Researcher: The target is a DUF6916 domain-containing protein from a Pseudomonadota bacterium, and the binder is a nanobody, with numbering sequential along each chain.

Target sequence: MIDQLQKNSFEPHLHTIFTIHPEGVEEPVEVTLVEVVGSESKAMTQFSALFKAAAGVFLPQGTYRIGHKQMGKHDLFLVPVVDTEGGADPLYQAAFSRLNNTNDKK

Starting nanobody: QVQLQESGGGLVQAGGSLRLSCAASEHISSLNAMGWFRQAPGKEREFVAAINSAVGITYYADSVKGRFTISRDNAKRTQYLQMSSLKPEDTAVYYCAAIAPSRIFLTEERVDYWGQGTQVTVSS

Modelled complex:
Amino acid sequence: MIDQLQKNSFEPHLHTIFTIHPEGVEEPVEVTLVEVVGSESKAMTQFSALFKAAAGVFLPQGTYRIGHKQMGKHDLFLVPVVDTEGGADPLYQAAFSRLNNTNDKK
Amino acid sequence: QVQLQESGGGLVQAGGSLRLSCAASEHISSLNAMGWFRQAPGKEREFVAAINSAVGITYYADSVKGRFTISRDNAKRTQYLQMSSLKPEDTAVYYCAAIAPSRIFLTEERVDYWGQGTQVTVSS
Repeated sequence: MIDQLQKNSFEPHLHTIFTIHPEGVEEPVEVTLVEVVGSESKAMTQFSALFKAAAGVFLPQGTYRIGHKQMGKHDLFLVPVVDTEGGADPLYQAAFSRLNNTNDKK
Repeated sequence: QVQLQESGGGLVQAGGSLRLSCAASEHISSLNAMGWFRQAPGKEREFVAAINSAVGITYYADSVKGRFTISRDNAKRTQYLQMSSLKPEDTAVYYCAAIAPSRIFLTEERVDYWGQGTQVTVSS
């Protein structure tokens, strides 16, 4: 599910619209990718993507089907997070953390 | 059906404070979000503040940020709006609002449950 996505999968799509299809909700939710932050070591890949929703959107924490015209559909675990810049728009974070394969490393 | 009942409105001098309460019926423990809207005379009803029920993240209109604080007491099934540094332009009917568990939009057009409103009047 998440092991196919890299930081550079998201970076070309900064400031573009993604569509979330919550289960049981007839209207899709549009969010904008506003930040991709990450670090990488030989042992571990870690990055996060931050999405901004319109005011008044309240997604519970959970896994959502997210679509993008170029990236296709993916299931992402989204967590509501505080906007430390004090904005009124809700923010949601998807975090990716995985161990790297070391079979080619010296 | 969820019913919302506001209280705590009244007349206050500019610079003063008020605390609004919104008590919900026995079924609010499953609401997704709650908040406050207000309608001043001759104006459209506007968003004031909201709280995400599960994680307690709060949101404020720019016009009230820093002066108003929304909070919730889950055990009492009550949300509060603490209003401080009140100005005459805060004069309005304040409405408690909520959305059902399956709903994700707390906007004026999509609110599932409204209270009847409580008048706040701020004199200069």

How does it sit?

Modeller: It gathers around the target's loop residue F58. Binder residues A33, A50, N52, Y59, I104 and L106 all touch F58, while N32 and I104 hydrogen-bond to its backbone. In CDR3, I104 and F105 cover a hydrophobic patch including the target's V25, V29 and V57, and R110 forms a salt bridge with target E27. In CDR2, V55 and I57 lie along the target's P80 to V82. Framework K65 hydrogen-bonds to the backbone of target G86. All structures and binding effects here are computed, and only experiments could confirm them.

Researcher: Taking that as the parent sequence, what do the CDR3 replacements F105->K and R110->K do?

Modeller: The mutant ranks far worse. F105 lies against the target's E27, V29 and V57, and R110 pairs with E27, but the mutant has no reliable placement. Lysine keeps the charge at 110, so the likelier problem is a charge replacing the ring beside the valines.

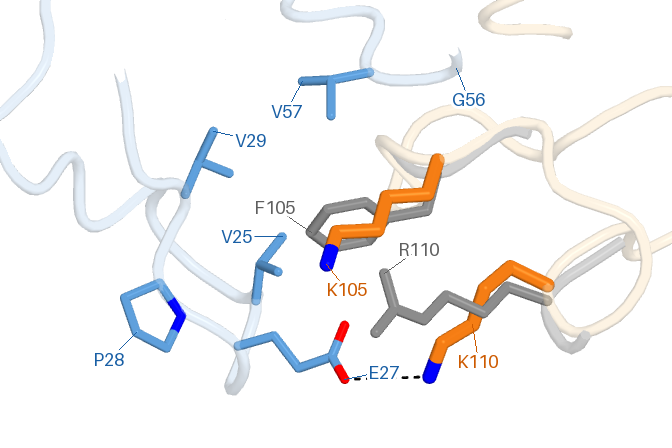
F105->K and R110->K near target E27, V29 and V57, with old side chains gray, new ones orange and target residues blue. In every panel, a dashed line is a polar contact in that particular model; some don't hold up in repeat predictions, and the text doesn't count them.

Researcher: What about F105->K with N52->T, in CDR2?

Modeller: The modelled interaction gets much weaker, and the pose is uncertain. Branched threonine may fit poorly where N52 meets target F58, but the missing ring at 105 could be enough by itself.

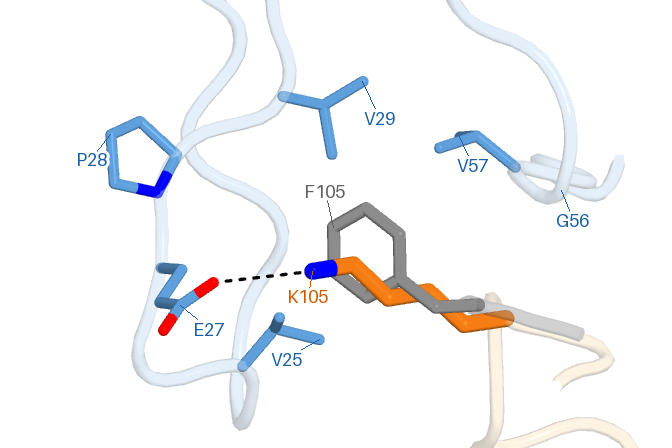
F105->K beside target E27, V29 and V57.

Researcher: And I104->Y with F105->R?

Modeller: That is expected to hurt badly. I104 nestles among the target's V25, V29, F58 and L59, and the mutant finds no convincing fit. Tyrosine may crowd that space, while arginine again brings charge to the hydrophobic patch.

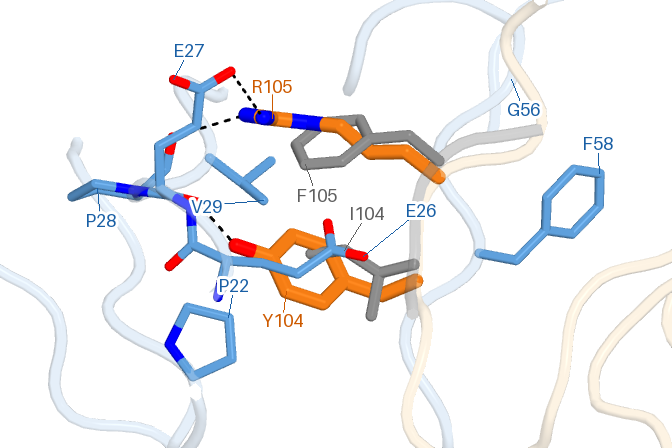
I104->Y and F105->R near target E27, V29 and F58.

Researcher: In CDR2, how do V55->Y and I57->W fare?

Modeller: They rank far worse. Both original side chains touch target P80, and I57 also reaches V81 and V82. The mutant cannot be placed with confidence, perhaps because this stretch has too little room for the large rings.

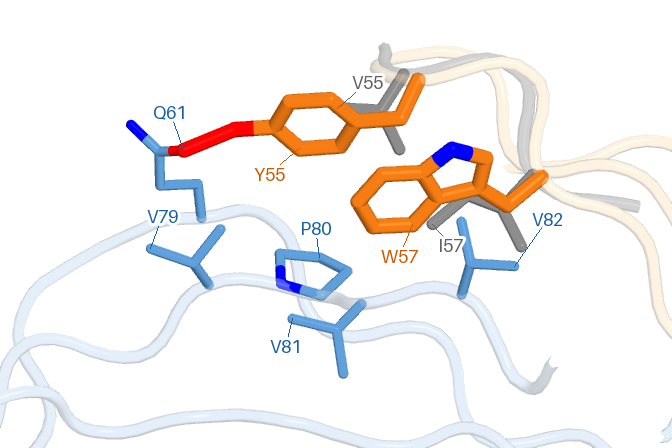
V55->Y and I57->W beside target P80, V81 and V82.

Researcher: What does Y59->K do by itself?

Modeller: By the model, it makes the nanobody far less likely to bind. The tyrosine rests against target F58 and P90, and with lysine no dependable pose emerges. A flexible, charged chain probably substitutes poorly for a flat face against those rings.

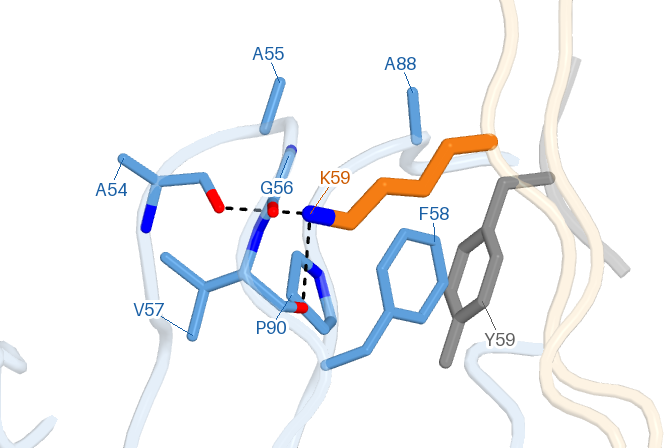
Y59->K near target F58, A88 and P90.

Researcher: What about R110->K with D112->T, both in CDR3?

Modeller: This mutant ranks better and becomes the parent sequence. K110 keeps the salt bridge to target E27, and neither residue at 112 touches the target steadily. The contacts don't explain the gain or say which replacement supplies it. Still, lysine is tolerated at 110, which points to F105->K as the first mutant's trouble.

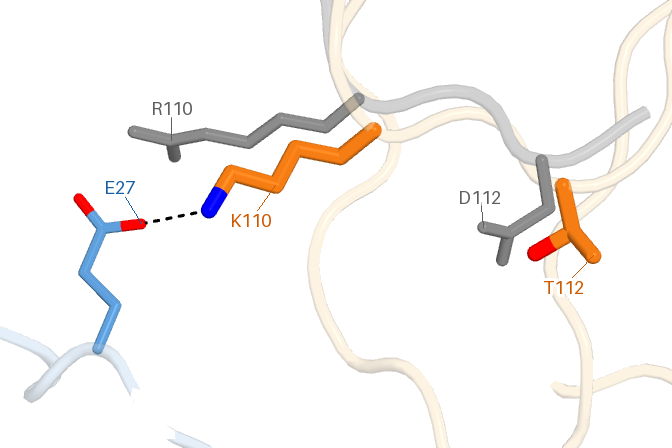
R110->K and D112->T, with target E27.

Researcher: On that parent, what about V55->L and Y59->W?

Modeller: The predicted effect is strongly negative. Here V55 only grazes target P80, while Y59 meets F58, D89 and P90. The mutant has no trustworthy pose. Tryptophan is aromatic but may be too wide, although the longer leucine could also contribute.

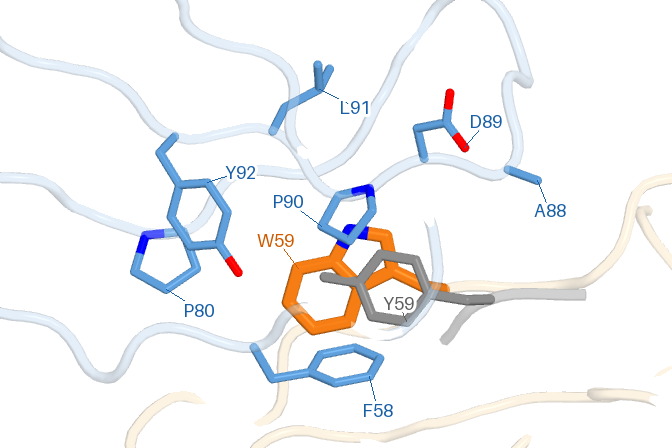
Y59->W near target F58, D89 and P90.

Researcher: And A50->G with V55->T, in CDR2?

Modeller: The modelled interaction gets much weaker. A50 sits against target F58, which glycine hardly reaches, and T55 loses the light touch on P80. Binder K65 also loses its hydrogen bond to target G86. Removing alanine's methyl may leave a gap beside F58, though the replacements aren't tested separately.

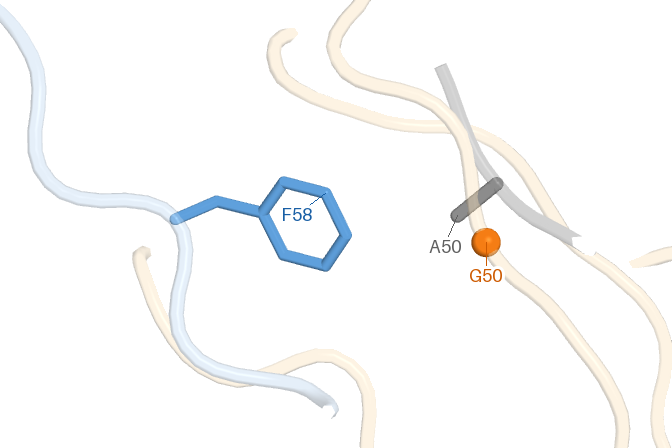
A50->G beside target F58.

Researcher: How about I51->L in CDR2 with F105->L?

Modeller: It ranks far worse, without a reliable pose. I51 only brushes target F58, whereas F105 covers E27, V29 and V57. Hydrophobicity alone may not replace the broad ring at 105, but the change at 51 could also disturb CDR2.

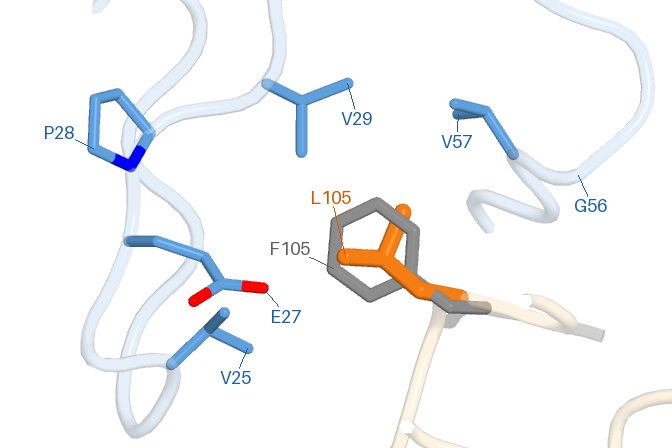
F105->L near target E27, V29 and V57.

Researcher: What happens with V55->T and, in CDR3, L106->I?

Modeller: Together they are expected to hurt considerably. V55 has little contact with target P80, but L106 touches F58 and makes a backbone hydrogen bond with G56. The mutant's placement is uncertain. Isoleucine branches closer to the backbone, which might upset that arrangement.

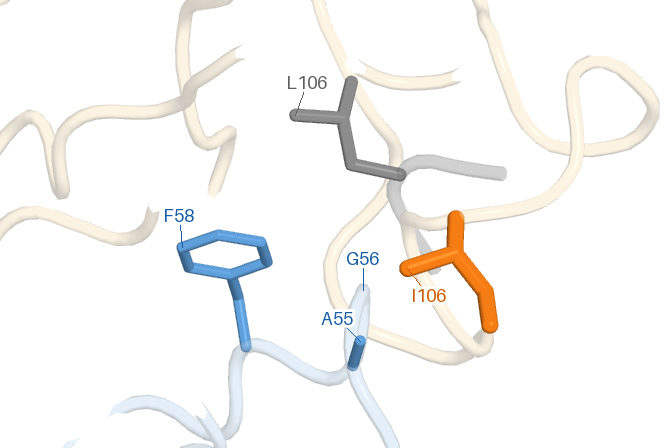
L106->I laid onto the parent's pose, near target A55, G56 and F58.

Researcher: And I57->L alone?

Modeller: The predicted effect is large and negative. I57 lies along target P80, V81 and V82, and leucine gives no convincing pose. The two are equal in size and similarly hydrophobic, so shape seems to matter here.

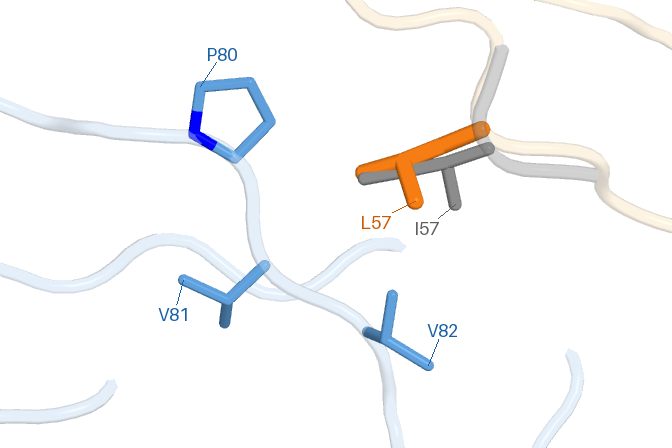
I57->L beside target P80, V81 and V82.

Researcher: What about L106->M with K110->N?

Modeller: That mutant is much less likely to bind, by the model, and its pose is unresolved. Neutral asparagine cannot form K110's salt bridge with target E27, and flexible methionine may fit F58 less snugly than leucine. Either could be responsible.

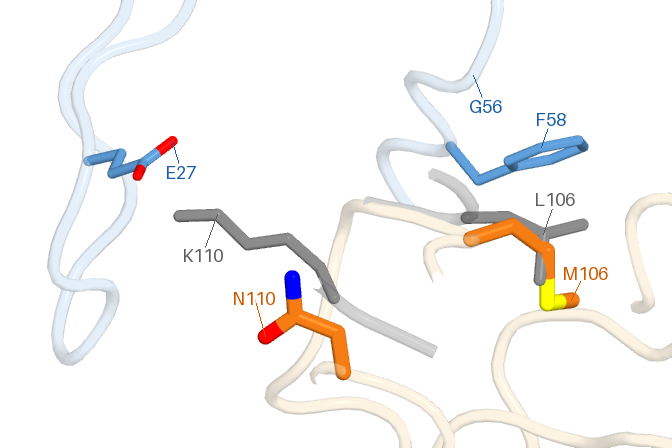
L106->M and K110->N with target E27, G56 and F58.

Researcher: What does N52->D do?

Modeller: It ranks far worse. N52 touches target F58, and the aspartate mutant has no dependable placement. Their shapes are nearly identical, so I suspect the negative charge beside a nonpolar ring, or the loss of the amide's hydrogen-bond donor.

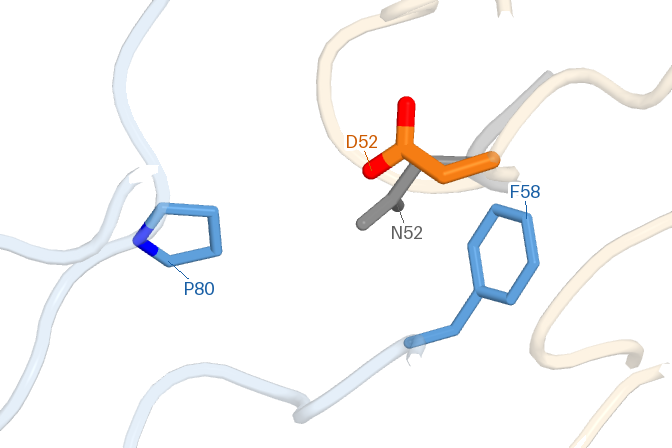
N52->D near target F58 and P80.

Researcher: And E108->P, in CDR3?

Modeller: The modelled interaction gets stronger, so this becomes the parent sequence. Neither residue makes steady contact with the target, so any explanation is indirect. Proline may stiffen the loop in a useful shape, or removing a negative charge may suit this acidic target.

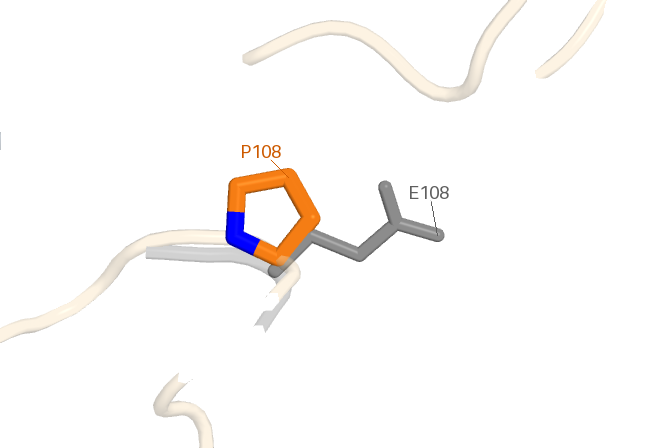
E108->P, with no target residue close enough to draw.

Researcher: How do A50->V and L106->V compare with that parent?

Modeller: They rank far worse, with no credible pose. Both original residues touch target F58, and L106 also hydrogen-bonds to G56 through its backbone. Valine adds bulk at 50 and shortens the reach at 106, and either might spoil the fit around F58.

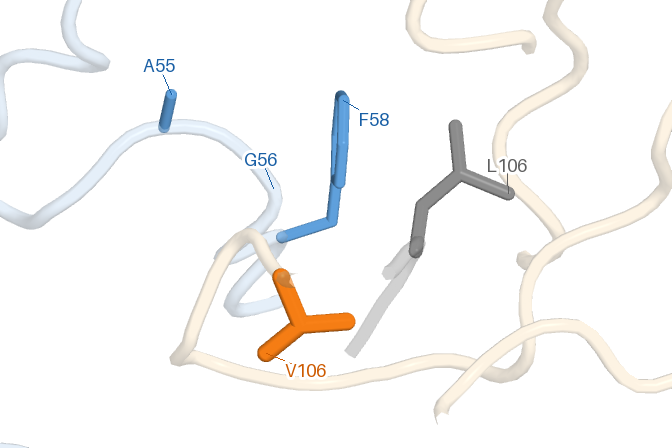
L106->V laid onto the parent's pose, near target A55, G56 and F58.

Researcher: What about Y59->H?

Modeller: It is expected to hurt, though less than lysine at that position. Y59 now touches target F58, A88, D89 and P90. Histidine keeps F58 and P90 and hydrogen-bonds to the backbone of A88, but loses D89. The new bond apparently doesn't make up for the smaller, more polar ring.

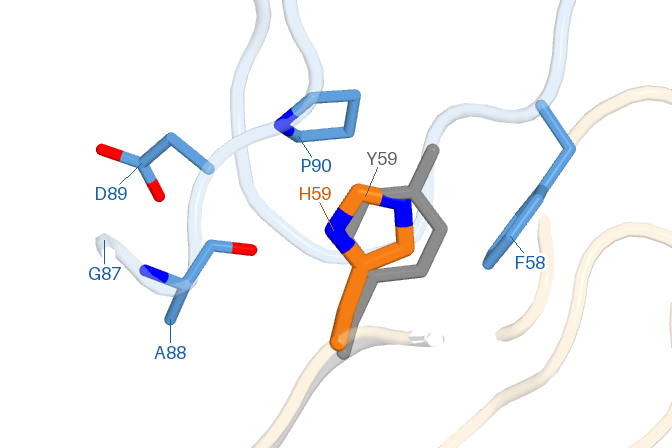
Y59->H among target F58, A88, D89 and P90.

Researcher: And I57->W with I104->G?

Modeller: The modelled interaction gets far weaker, and the nanobody cannot be placed reliably. Glycine removes the side chain that meets target V25 and F58, while tryptophan may overfill the space along P80 to V82. Their effects can't be separated.

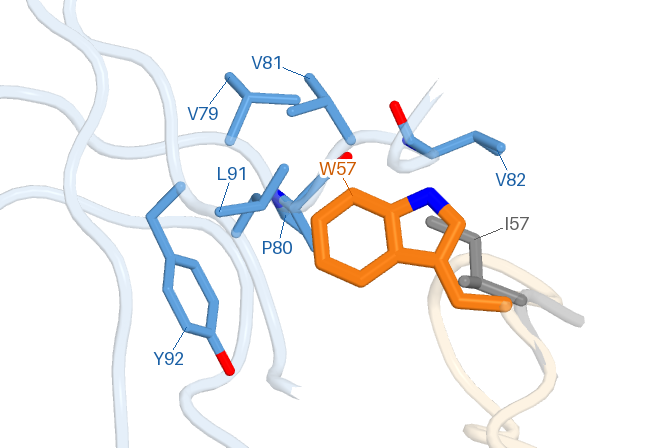
I57->W laid onto the parent's pose, beside target P80, V81 and V82.

Researcher: What about V55->T with A100->P, in CDR3?

Modeller: The predicted effect is positive, and both go into the parent sequence. T55 rests against target P80, which V55 only skims, while position 100 has no steady contact before or after. Proline might brace CDR3, but neither replacement can be credited alone. Since threonine is tolerated here, its earlier partners, A50->G and L106->I, look more suspect.

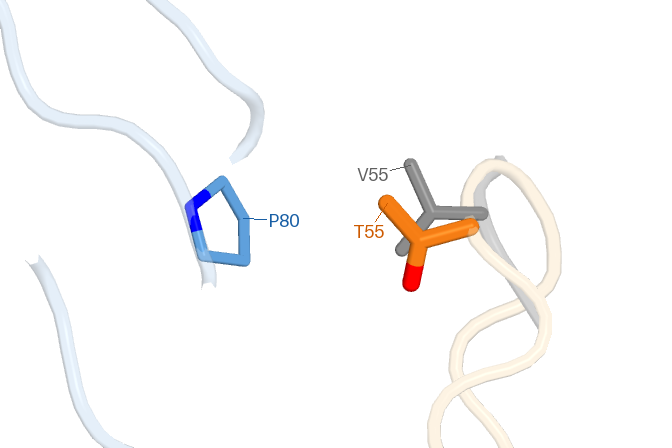
V55->T beside target P80.

Researcher: And V111->T, in CDR3?

Modeller: It ranks about the same, so the parent sequence stays. Neither side chain touches the target steadily, and their similar shapes may be all the loop needs.

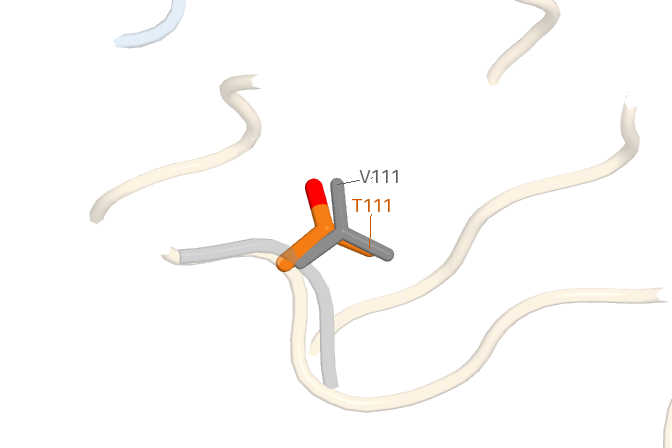
V111->T, with no target residue close enough to draw.

Researcher: Which design comes out best overall?

Modeller: The one carrying V55->T, A100->P, E108->P, R110->K and D112->T, which ranks far better than the start and has a confidently predicted interface. It keeps the contacts around target F58. In the framework, Y60 now makes backbone hydrogen bonds with target G87 and A88, while K65 bonds to the backbone of E85 and leans against G86.

Final sequence: QVQLQESGGGLVQAGGSLRLSCAASEHISSLNAMGWFRQAPGKEREFVAAINSATGITYYADSVKGRFTISRDNAKRTQYLQMSSLKPEDTAVYYCAAIPPSRIFLTPEKVTYWGQGTQVTVSS

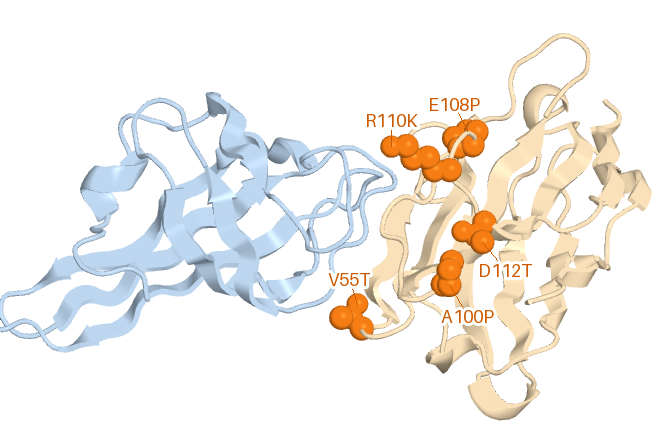
The final complex, with the target pale blue, the binder pale orange and side chains that differ from the start as orange spheres.

Researcher: So what does this target want from a binder?

Modeller: The predictions favor a close fit around the target's F58, lined by small A33 and A50, neutral N52, aromatic Y59 and hydrophobic I104 and L106. Backbone hydrogen bonds from binder N32, I104 and L106 secure that target loop. They also favor F105 over the target's V29 and V57, isoleucine at binder position 57 along P80 to V82, a compact residue such as threonine at 55, and a positive charge at 110 facing target E27.

The clearest things to avoid, from single replacements, are aspartate at binder position 52, leucine at 57, and lysine or histidine at 59. Paired replacements also argue, less directly, against losing the ring at 105, putting bulky aromatics at 55 or 57, and reshaping 50, 104 or 106. Every predicted gain includes a change at a CDR3 position without steady target contact, so the model favors preserving the hydrophobic core of the interface and tuning the loop behind it.